The target is an AMP-binding enzyme C-terminal domain-containing protein from bacteria.

Target sequence: MIAEHDGVADVSVIGVPNEEFGEEVKAIVECSNGYIGDEDFVREILQLCNSKLAGYKRPKSVDFIDQLPRTGTGKILKRTLREPYWEGHERQI

Starting minibinder sequence: MNAALKLADILKKIFEKNPEISKEEFKEVENTRELAEEFITSKDGKDKRRRIRAAIAIKFAIQIDEAEDMPKENKKDIKKAKKLLKEFLKQ

This is the structural model for those sequences.
């Protein structure tokens, strides 16, 4: 039996560079079974995440990854996850 | 009770205890709970349900990050919330 899956195994959020505001929120989605979302998947996710609440942090983009980096105890390594986005930039904190 | 609803209730508990949480941040937890309730009873197709589940999970992940940054000790509740998020994604 081929496993039926919704395609999302886990999620994380990180800050990445933004030219206008310094930093923006990016969602990183771990997909199972090799599923990779398409442009419609990303657009609808962002639409659903972005309510009309002004001033609240909202994801501006979604990237997909086969496996989120984790410690031996299962903790997601957000520094490892965000470092490639900050190459050539300086993160204030 | 569904994992997403339990998760939302834990986040409400954490946010209610912290005076630094804005009205908008607390309302976002309530909005996410409403999305989860609609999702649980939804008749949408498999592909649309996958998108909605991802969006709910991302909203919860943001709220969990906010809870982790709070000055009050809430490690137990955060650990439980992360577990419930994983359970939700398996449904």
């Amino acid at each position: 039996m081929i496993a039926e899956h919704d395609g999302v195994a886990d999620v994380s959020v990180i800050g990445v560079p933004n030219e206008e505001f310094g930093e923006e929120v990016k969602a990183i989605v771990e997909c199972s079974n090799g599923y990779i979302g398409d442009e419609d998947f990303v657009r609808e996710i962002l639409q659903l995440c972005n309510s009309k609440l002004a001033g609240y942090k909202r994801p501006k983009s979604v990237d997909f990854i086969d496996q989120l980096p984790r410690t031996g105890t299962g903790k997601i390594l957000k520094r490892t996850l965000r470092e490639p986005y900050w190459e050539g930039h300086e993160r204030q904190i | 009770m569904n994992a997403a609803l339990k998760l939302a209730d834990i986040l409400k508990k954490i946010f209610e205890k912290n005076p630094e949480i804005s009205k908008e941040e607390f309302k976002e937890v309530e909005n996410t709970r409403e999305l989860a309730e609609e999702f649980i009873t939804s008749k949408d197709g498999k592909d649309k349900r996958r998108r909605i589940r991802a969006a709910i999970a991302i909203k919860f992940a943001i709220q969990i990050d906010e809870a982790e940054d709070m000055p009050k000790e809430n490690k137990k509740d955060i650990k439980k919330a992360k577990k419930l998020l994983k359970e939700f994604l398996k449904q």

All structures and binding outcomes described here come from computed models of the complex, not from measurements.

## Trial 1: positions 35 and 51

With the binder edits Leu35 to Phe and Arg51 to Ile, predicted binding to the target is better. On helix 2, Leu35 has no steady partner, whereas Phe reaches target Lys52 and Leu53. On helix 3, Ile51 gives up a salt bridge to target Glu44 but stays against Phe41 and Glu44 and adds Ile45. More nonpolar contact probably outweighs the lost ion pair, though neither edit is tested alone. Both enter the working design.

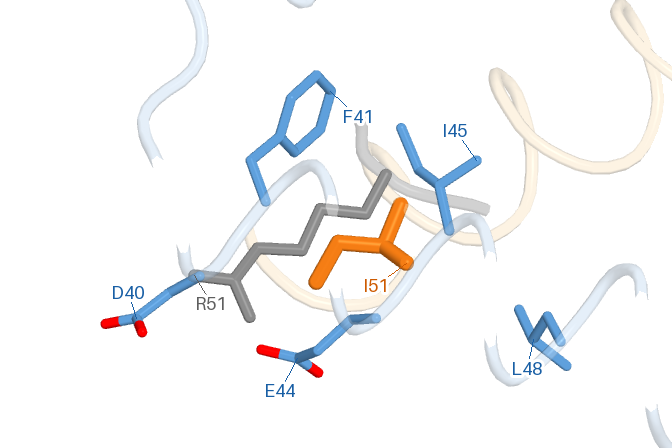
Arg51 to Ile beside target Phe41, Glu44 and Ile45, with the old side chain gray, the new one orange and target residues blue. In every panel, a dashed line is a polar contact in that particular model; a bond that most other predictions lack is treated as absent in the text.

## Trial 2: positions 28, 53 and 58

Given Glu28 to Trp, Arg53 to Tyr and Ile58 to Leu, the variant is expected to fall far short of the working design in binding. Trp28 loses a hydrogen bond to the backbone of target Tyr56, and Tyr53 trades a salt bridge with target Asp6 for contact with Val8. Leu58 keeps target Ala27 but loses Pro59. The whole binder shifts, obscuring which loss matters most, and the edits are dropped.

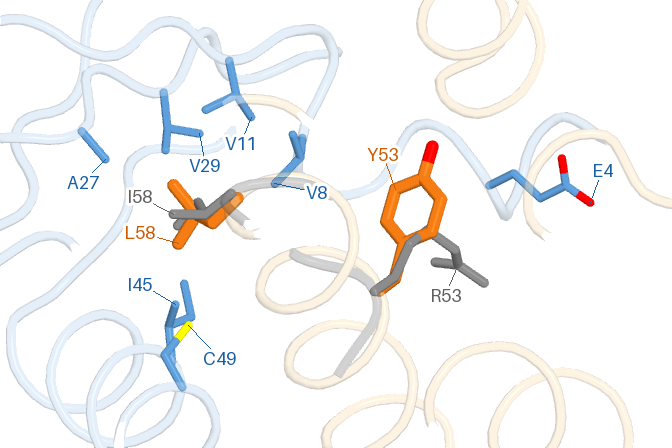
Ile58 to Leu and Arg53 to Tyr, with target Val8, Ala27 and Cys49.

## Trial 3: positions 50, 51 and 90

Versus the working design, a variant with Arg50 to Ala, Ile51 to Glu and Lys90 to Leu is predicted to bind far worse. It cannot be placed reliably on the target. Ala removes most of a side chain that lies against target Asp6 and Tyr35, while Glu would put a negative charge beside target Glu44 and nonpolar Phe41 and Ile45. Either could be costly. No edit is kept.

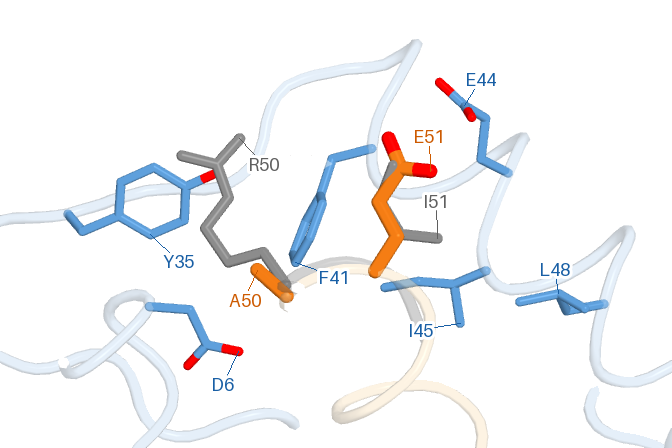
Ile51 to Glu and Arg50 to Ala laid onto the earlier pose, near target Tyr35, Phe41 and Glu44.

## Trial 4: positions 32 and 66

In the model, Thr32 to Trp and Glu66 to Trp render the binder far less sticky toward the target. Trp32 gains target Leu48 and Lys52, and Trp66 still meets target Lys57. However, binder Glu25, Glu28 and Phe35 lose target Tyr56, Gly55 and Leu53, respectively, suggesting that the added bulk unsettles helix 2. The working design stands.

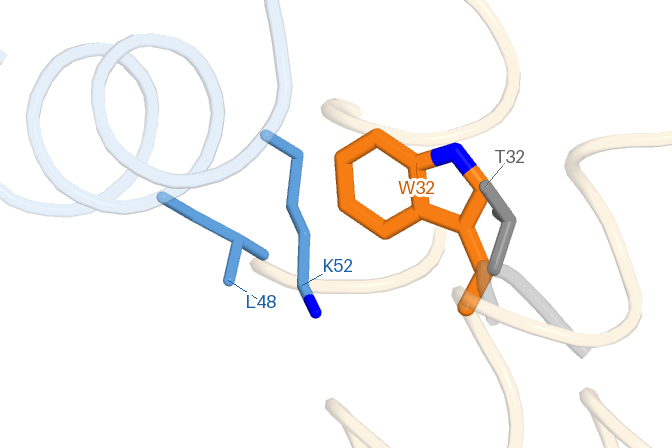
Thr32 to Trp near target Leu48 and Lys52, with the old binder laid onto the new pose.

## Trial 5: positions 28, 35 and 52

The variant with Glu28 to Asp, Phe35 to Leu and Ile52 to Glu is compared with the working design, and its computed binding is equivalent. Asp28 keeps target Gly55 but loses the backbone hydrogen bond to Tyr56. Leu35 retains target Leu53, and Glu52 still rests on target Leu48. Each position keeps a partner, which may explain the tolerance. The edits are not adopted.

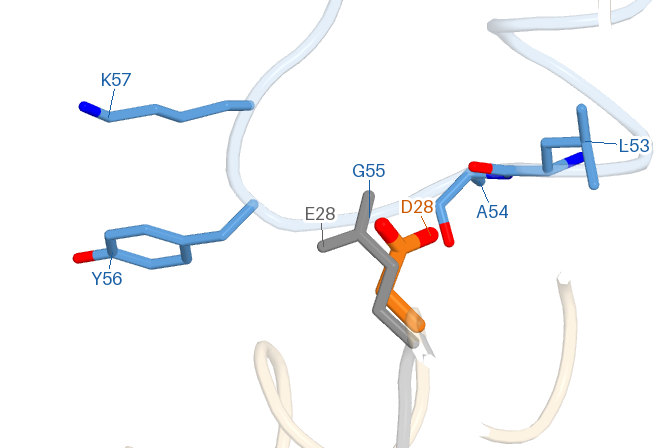
Glu28 to Asp beside target Gly55 and Tyr56.

## Trial 6: positions 47, 54 and 90

Under Asp47 to Arg, Ala54 to Ile and Lys90 to Arg, modelled binding is better. Asp47 has no steady contact, but Arg forms salt bridges with target Asp38 and Glu44 and leans on Phe41. Ala54 meets only target Ile45, whereas Ile also reaches Val8 and Phe41. Arg90 has no lasting partner, so charge pairing and a better-filled hydrophobic patch are the likely gains. All three edits join the working design.

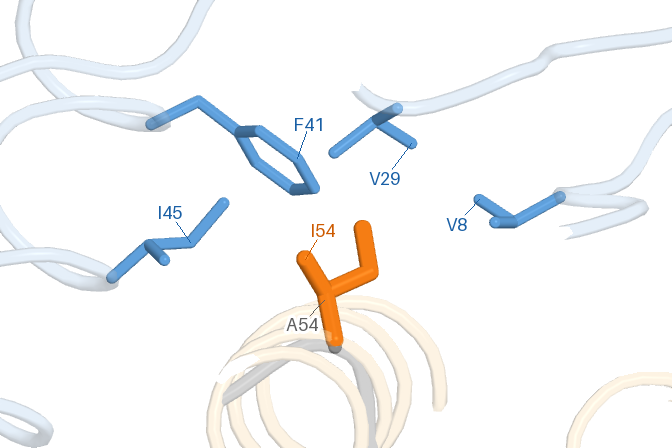
Ala54 to Ile among target Val8, Val29, Phe41 and Ile45.

## Trial 7: positions 28 and 55

Given Glu28 to Tyr and Ala55 to Leu, binding is expected to fall far below that of the working design. Tyr28 moves from target Gly55 to Leu53, and Leu55 extends beyond target Leu48 to Cys49, Lys52 and Leu53. Meanwhile binder Phe35, Ile52 and Ile58 each lose a partner in that same stretch. Leucine may act as a wedge where alanine allows close approach. Both edits are discarded.

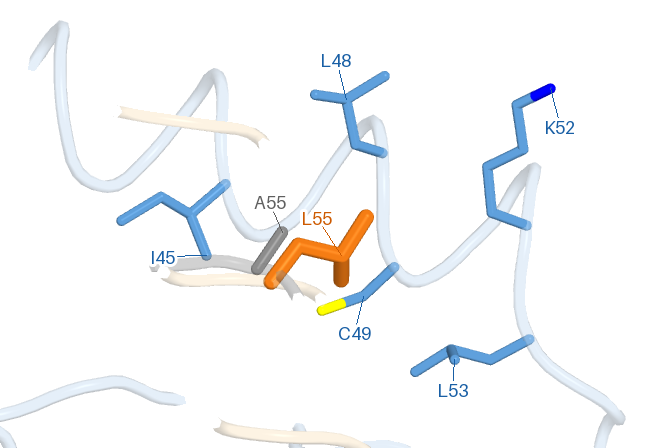
Ala55 to Leu facing target Leu48, Cys49, Lys52 and Leu53.

## Trial 8: positions 15, 53 and 75

Versus the working design, the combination of Phe15 to Leu, Arg53 to Lys and Lys75 to Glu is predicted to bind about equally well. Positions 15 and 75 make no steady target contact before or after. Arg53 is unengaged in the working design, while Lys forms a salt bridge with target Asp6. Surface ion pairs compete with water, which may be why no gain appears. Nothing carries forward.

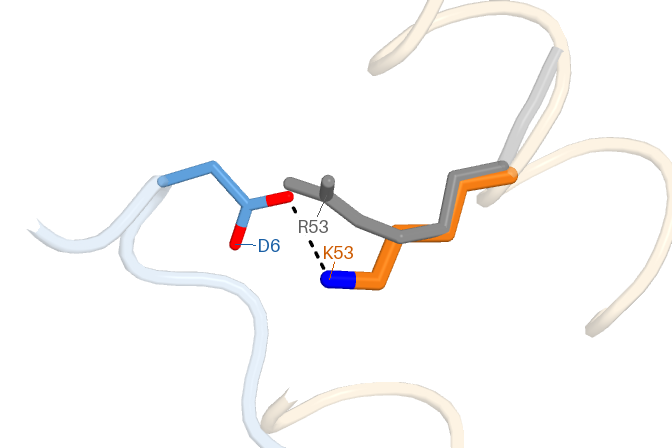
Arg53 to Lys beside target Asp6.

## Trial 9: positions 50, 89 and 90

In the prediction, Arg50 to Lys, Leu89 to Phe and Arg90 to Lys leave the binder no more or less sticky. Lys50 keeps target Phe41 and exchanges Tyr35 for Asp6. On helix 4, Phe89 adds target Ala9 and Val11 to Val8 and Asp10, but binder Ile62 loses target Val25. These changes may offset one another, and the working design is retained.

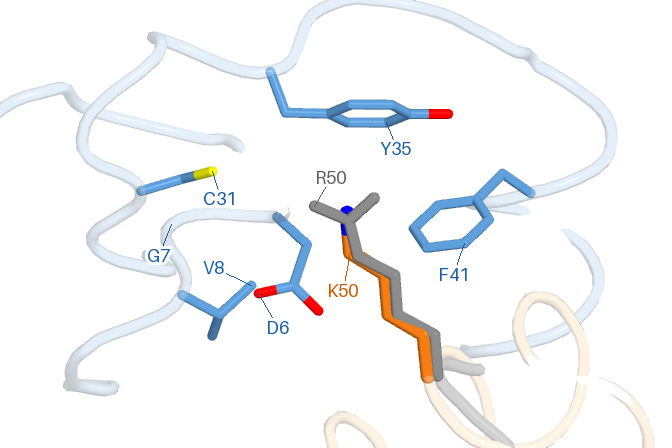
Arg50 to Lys near target Asp6, Tyr35 and Phe41.

## Trial 10: positions 35, 61 and 86

Set against the working design, the variant with Phe35 to Tyr, Ala61 to Thr and Lys86 to Arg has equivalent predicted binding. Tyr35 adds target Leu48, Thr61 adds target Ser12 and Val13, and Arg86 forms a salt bridge with target Asp10. Binder Ile58, Ile62 and Asp65 all shed contacts, so the interface seems rearranged without net benefit. The edits are set aside.

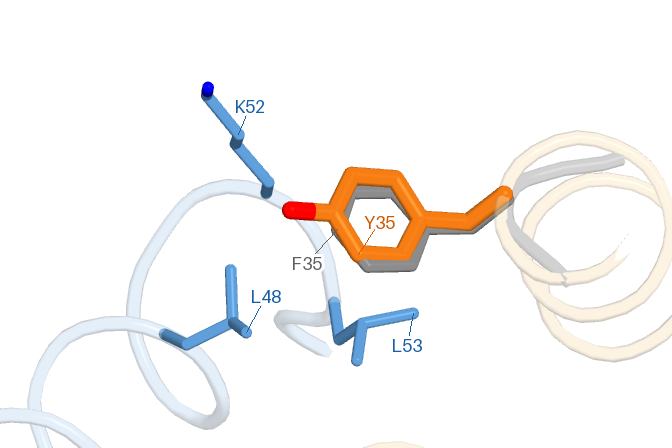
Phe35 to Tyr against target Leu48, Lys52 and Leu53.

## Trial 11: positions 50, 58 and 89

Under Arg50 to Leu, Ile58 to Met and Leu89 to Asp, computed binding is far worse. No dependable bound arrangement emerges, so only the old contacts offer clues. Asp89 would face the like charge of target Asp10, and flexible Met58 may fit target Ala27, Cys49 and Pro59 less well than branched Ile. Replacing Arg50 could also disturb contact with target Tyr35 and Phe41. All three edits are dropped.

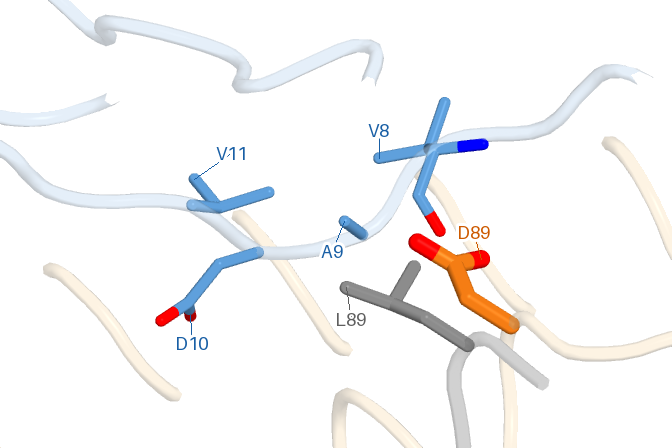
Leu89 to Asp laid onto the earlier pose, beside target Val8 and Asp10.

## Trial 12: positions 80 and 86

Given Lys80 to Arg and Lys86 to Arg, the variant is expected to match the working design in binding. Position 80 has no steady partner either way. Arg86 again pairs with target Asp10 but, like Lys, sits near the positive charge of target Arg70, which may limit the benefit. Neither edit is kept.

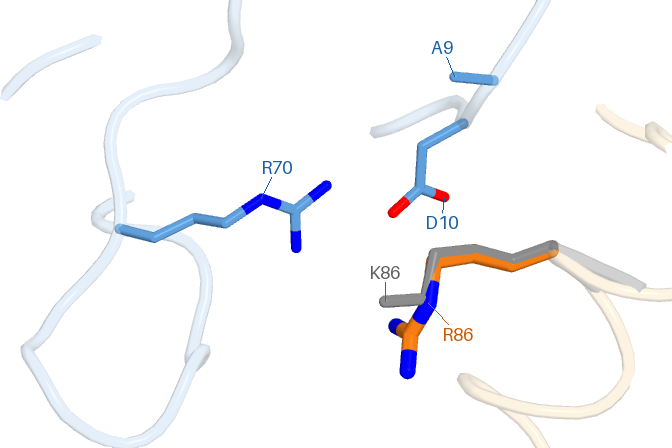
Lys86 to Arg near target Asp10 and Arg70.

## Trial 13: positions 21 and 24

Versus the working design, a binder with Ile21 to Leu and Glu24 to Met binds about equally well in the model. Loop position 21 remains unengaged. Met24 finds target Tyr56, while binder Lys59 loses a hydrogen bond to the backbone of target Lys57 and binder Ile62 loses target Val25. The exchange appears even, and the working design stays.

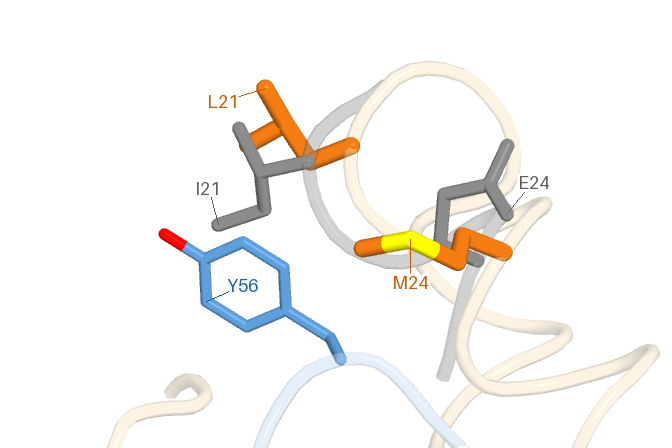
Glu24 to Met and Ile21 to Leu, with target Tyr56.

## Trial 14: positions 28, 54 and 89

As modelled, Glu28 to Leu, Ile54 to Val and Leu89 to Trp make the binder far less sticky. Leu28 leaves target Gly55 and only grazes target Ala54. Val54, one carbon smaller than Ile, no longer reaches target Phe41. Trp89 spreads across target Val8 through Val11, while binder Ala61 loses target Val11. Underfilling at 54 and crowding at 89 are both plausible causes. None of the edits is retained.

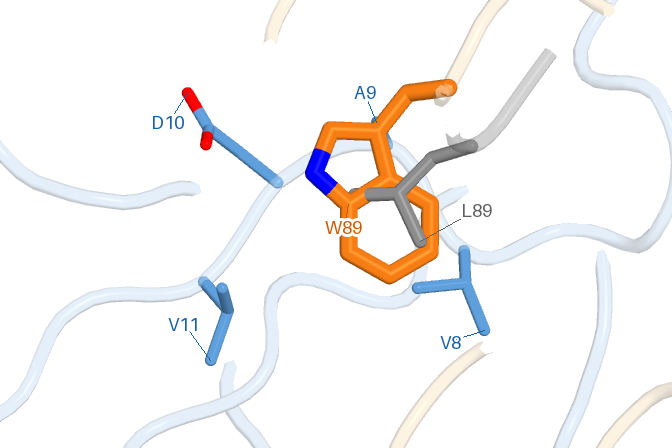
Leu89 to Trp along target Val8, Ala9, Asp10 and Val11.

## Trial 15: positions 28, 50 and 62

The variant with Glu28 to Leu, Arg50 to His and Ile62 to Met is weighed against the working design, and its predicted binding is equivalent. His50 loses target Tyr35, keeps Phe41 and hydrogen bonds to the His5 backbone. Met62 trades target Val25 for Arg58 and Pro59. Leu28 holds target Gly55 here, suggesting that it does not alone explain the drop in trial 14. The working design is unchanged.

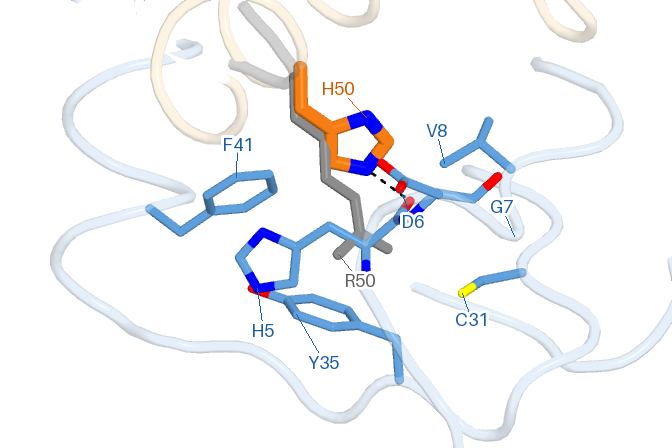
Arg50 to His near target His5, Asp6, Val8 and Phe41.

## Trial 16: positions 35 and 85

Under Phe35 to Met and Leu85 to Arg, predicted binding is essentially unaffected. Leu85 only brushes the target, whereas Arg makes a salt bridge with target Asp10 and a hydrogen bond to the Val11 backbone. Met35 lets go of target Lys52 and Leu53, and binder Lys59 also loses that leucine. A gain on one flank may balance a loss on the other. Neither edit is adopted.

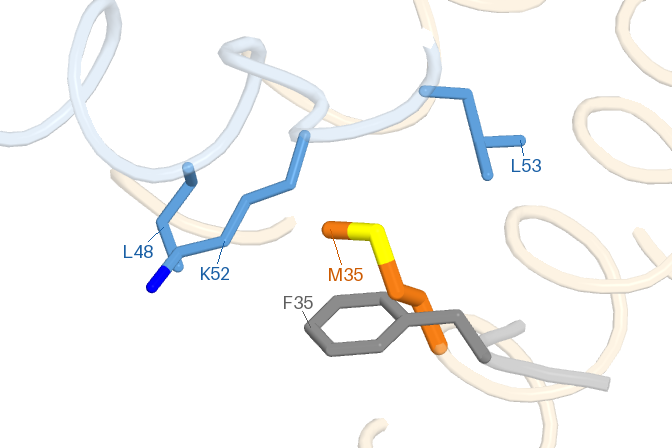
Phe35 to Met beside target Leu48, Lys52 and Leu53.

## Trial 17: positions 51, 62 and 89

Given Ile51 to Lys, Ile62 to Trp and Leu89 to Trp, the variant is expected to bind far more weakly than the working design. Lys51 forms a salt bridge with target Glu44 while binder Arg47 loses its own, suggesting competition. Trp62 retains target Val13, Val25 and Lys57, and Trp89 again covers target Val8 through Val11. The rings may crowd the site, but the contacts do not clearly explain so large a drop. The edits are discarded.

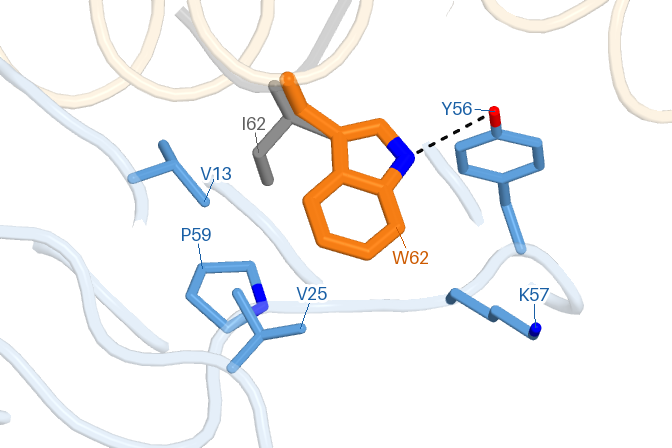
Ile62 to Trp among target Val13, Val25 and Lys57.

## The resulting design and the target's preferences

The best design overall comes from trial 6 and is predicted to bind far better than the start. It carries Leu35 to Phe, Asp47 to Arg, Arg51 to Ile, Ala54 to Ile and Lys90 to Arg.

Final sequence: MNAALKLADILKKIFEKNPEISKEEFKEVENTREFAEEFITSKDGKRKRRIIRIAIAIKFAIQIDEAEDMPKENKKDIKKAKKLLKEFLRQ

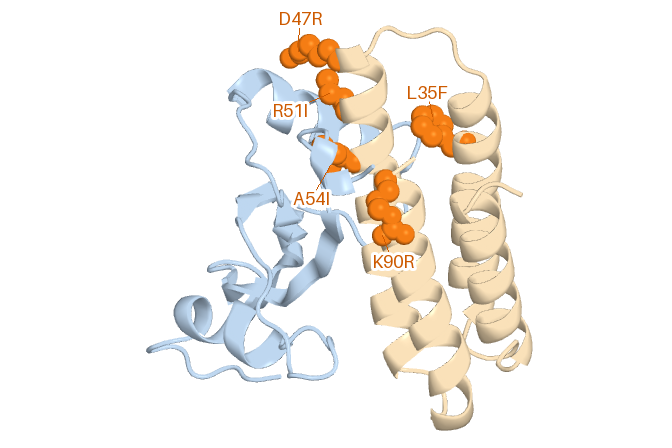
The final complex, with the target pale blue, the binder pale orange and side chains that differ from the start as orange spheres.

The predictions favor a ridge of medium-sized nonpolar side chains on binder helix 3. Ile51 and Ile54 cover target Phe41 and Ile45, Ile58 meets target Ala27, Cys49 and Pro59, and Ile62 meets target Val13 and Val25, with a small Ala at binder position 55. Polar contacts accompany this ridge: Arg47 pairs with target Asp38 and Glu44, binder Asp65 and Glu68 pair with target Lys78, and binder Lys59 hydrogen bonds to the target backbone. On the flanks, binder position 35 accepts several aromatic or nonpolar residues, and position 89 accepts Leu or Phe.

Because the edits come in groups, the cautions are inferences. The predictions disfavor variants with a charge at binder position 51, a smaller residue at 54, more bulk at 55, a replacement for Ile58, an acid facing target Asp10, or tryptophan at the interface positions tried. They favor filling the hydrophobic patch around target Phe41 and matching the nearby acids, without displacing neighboring contacts.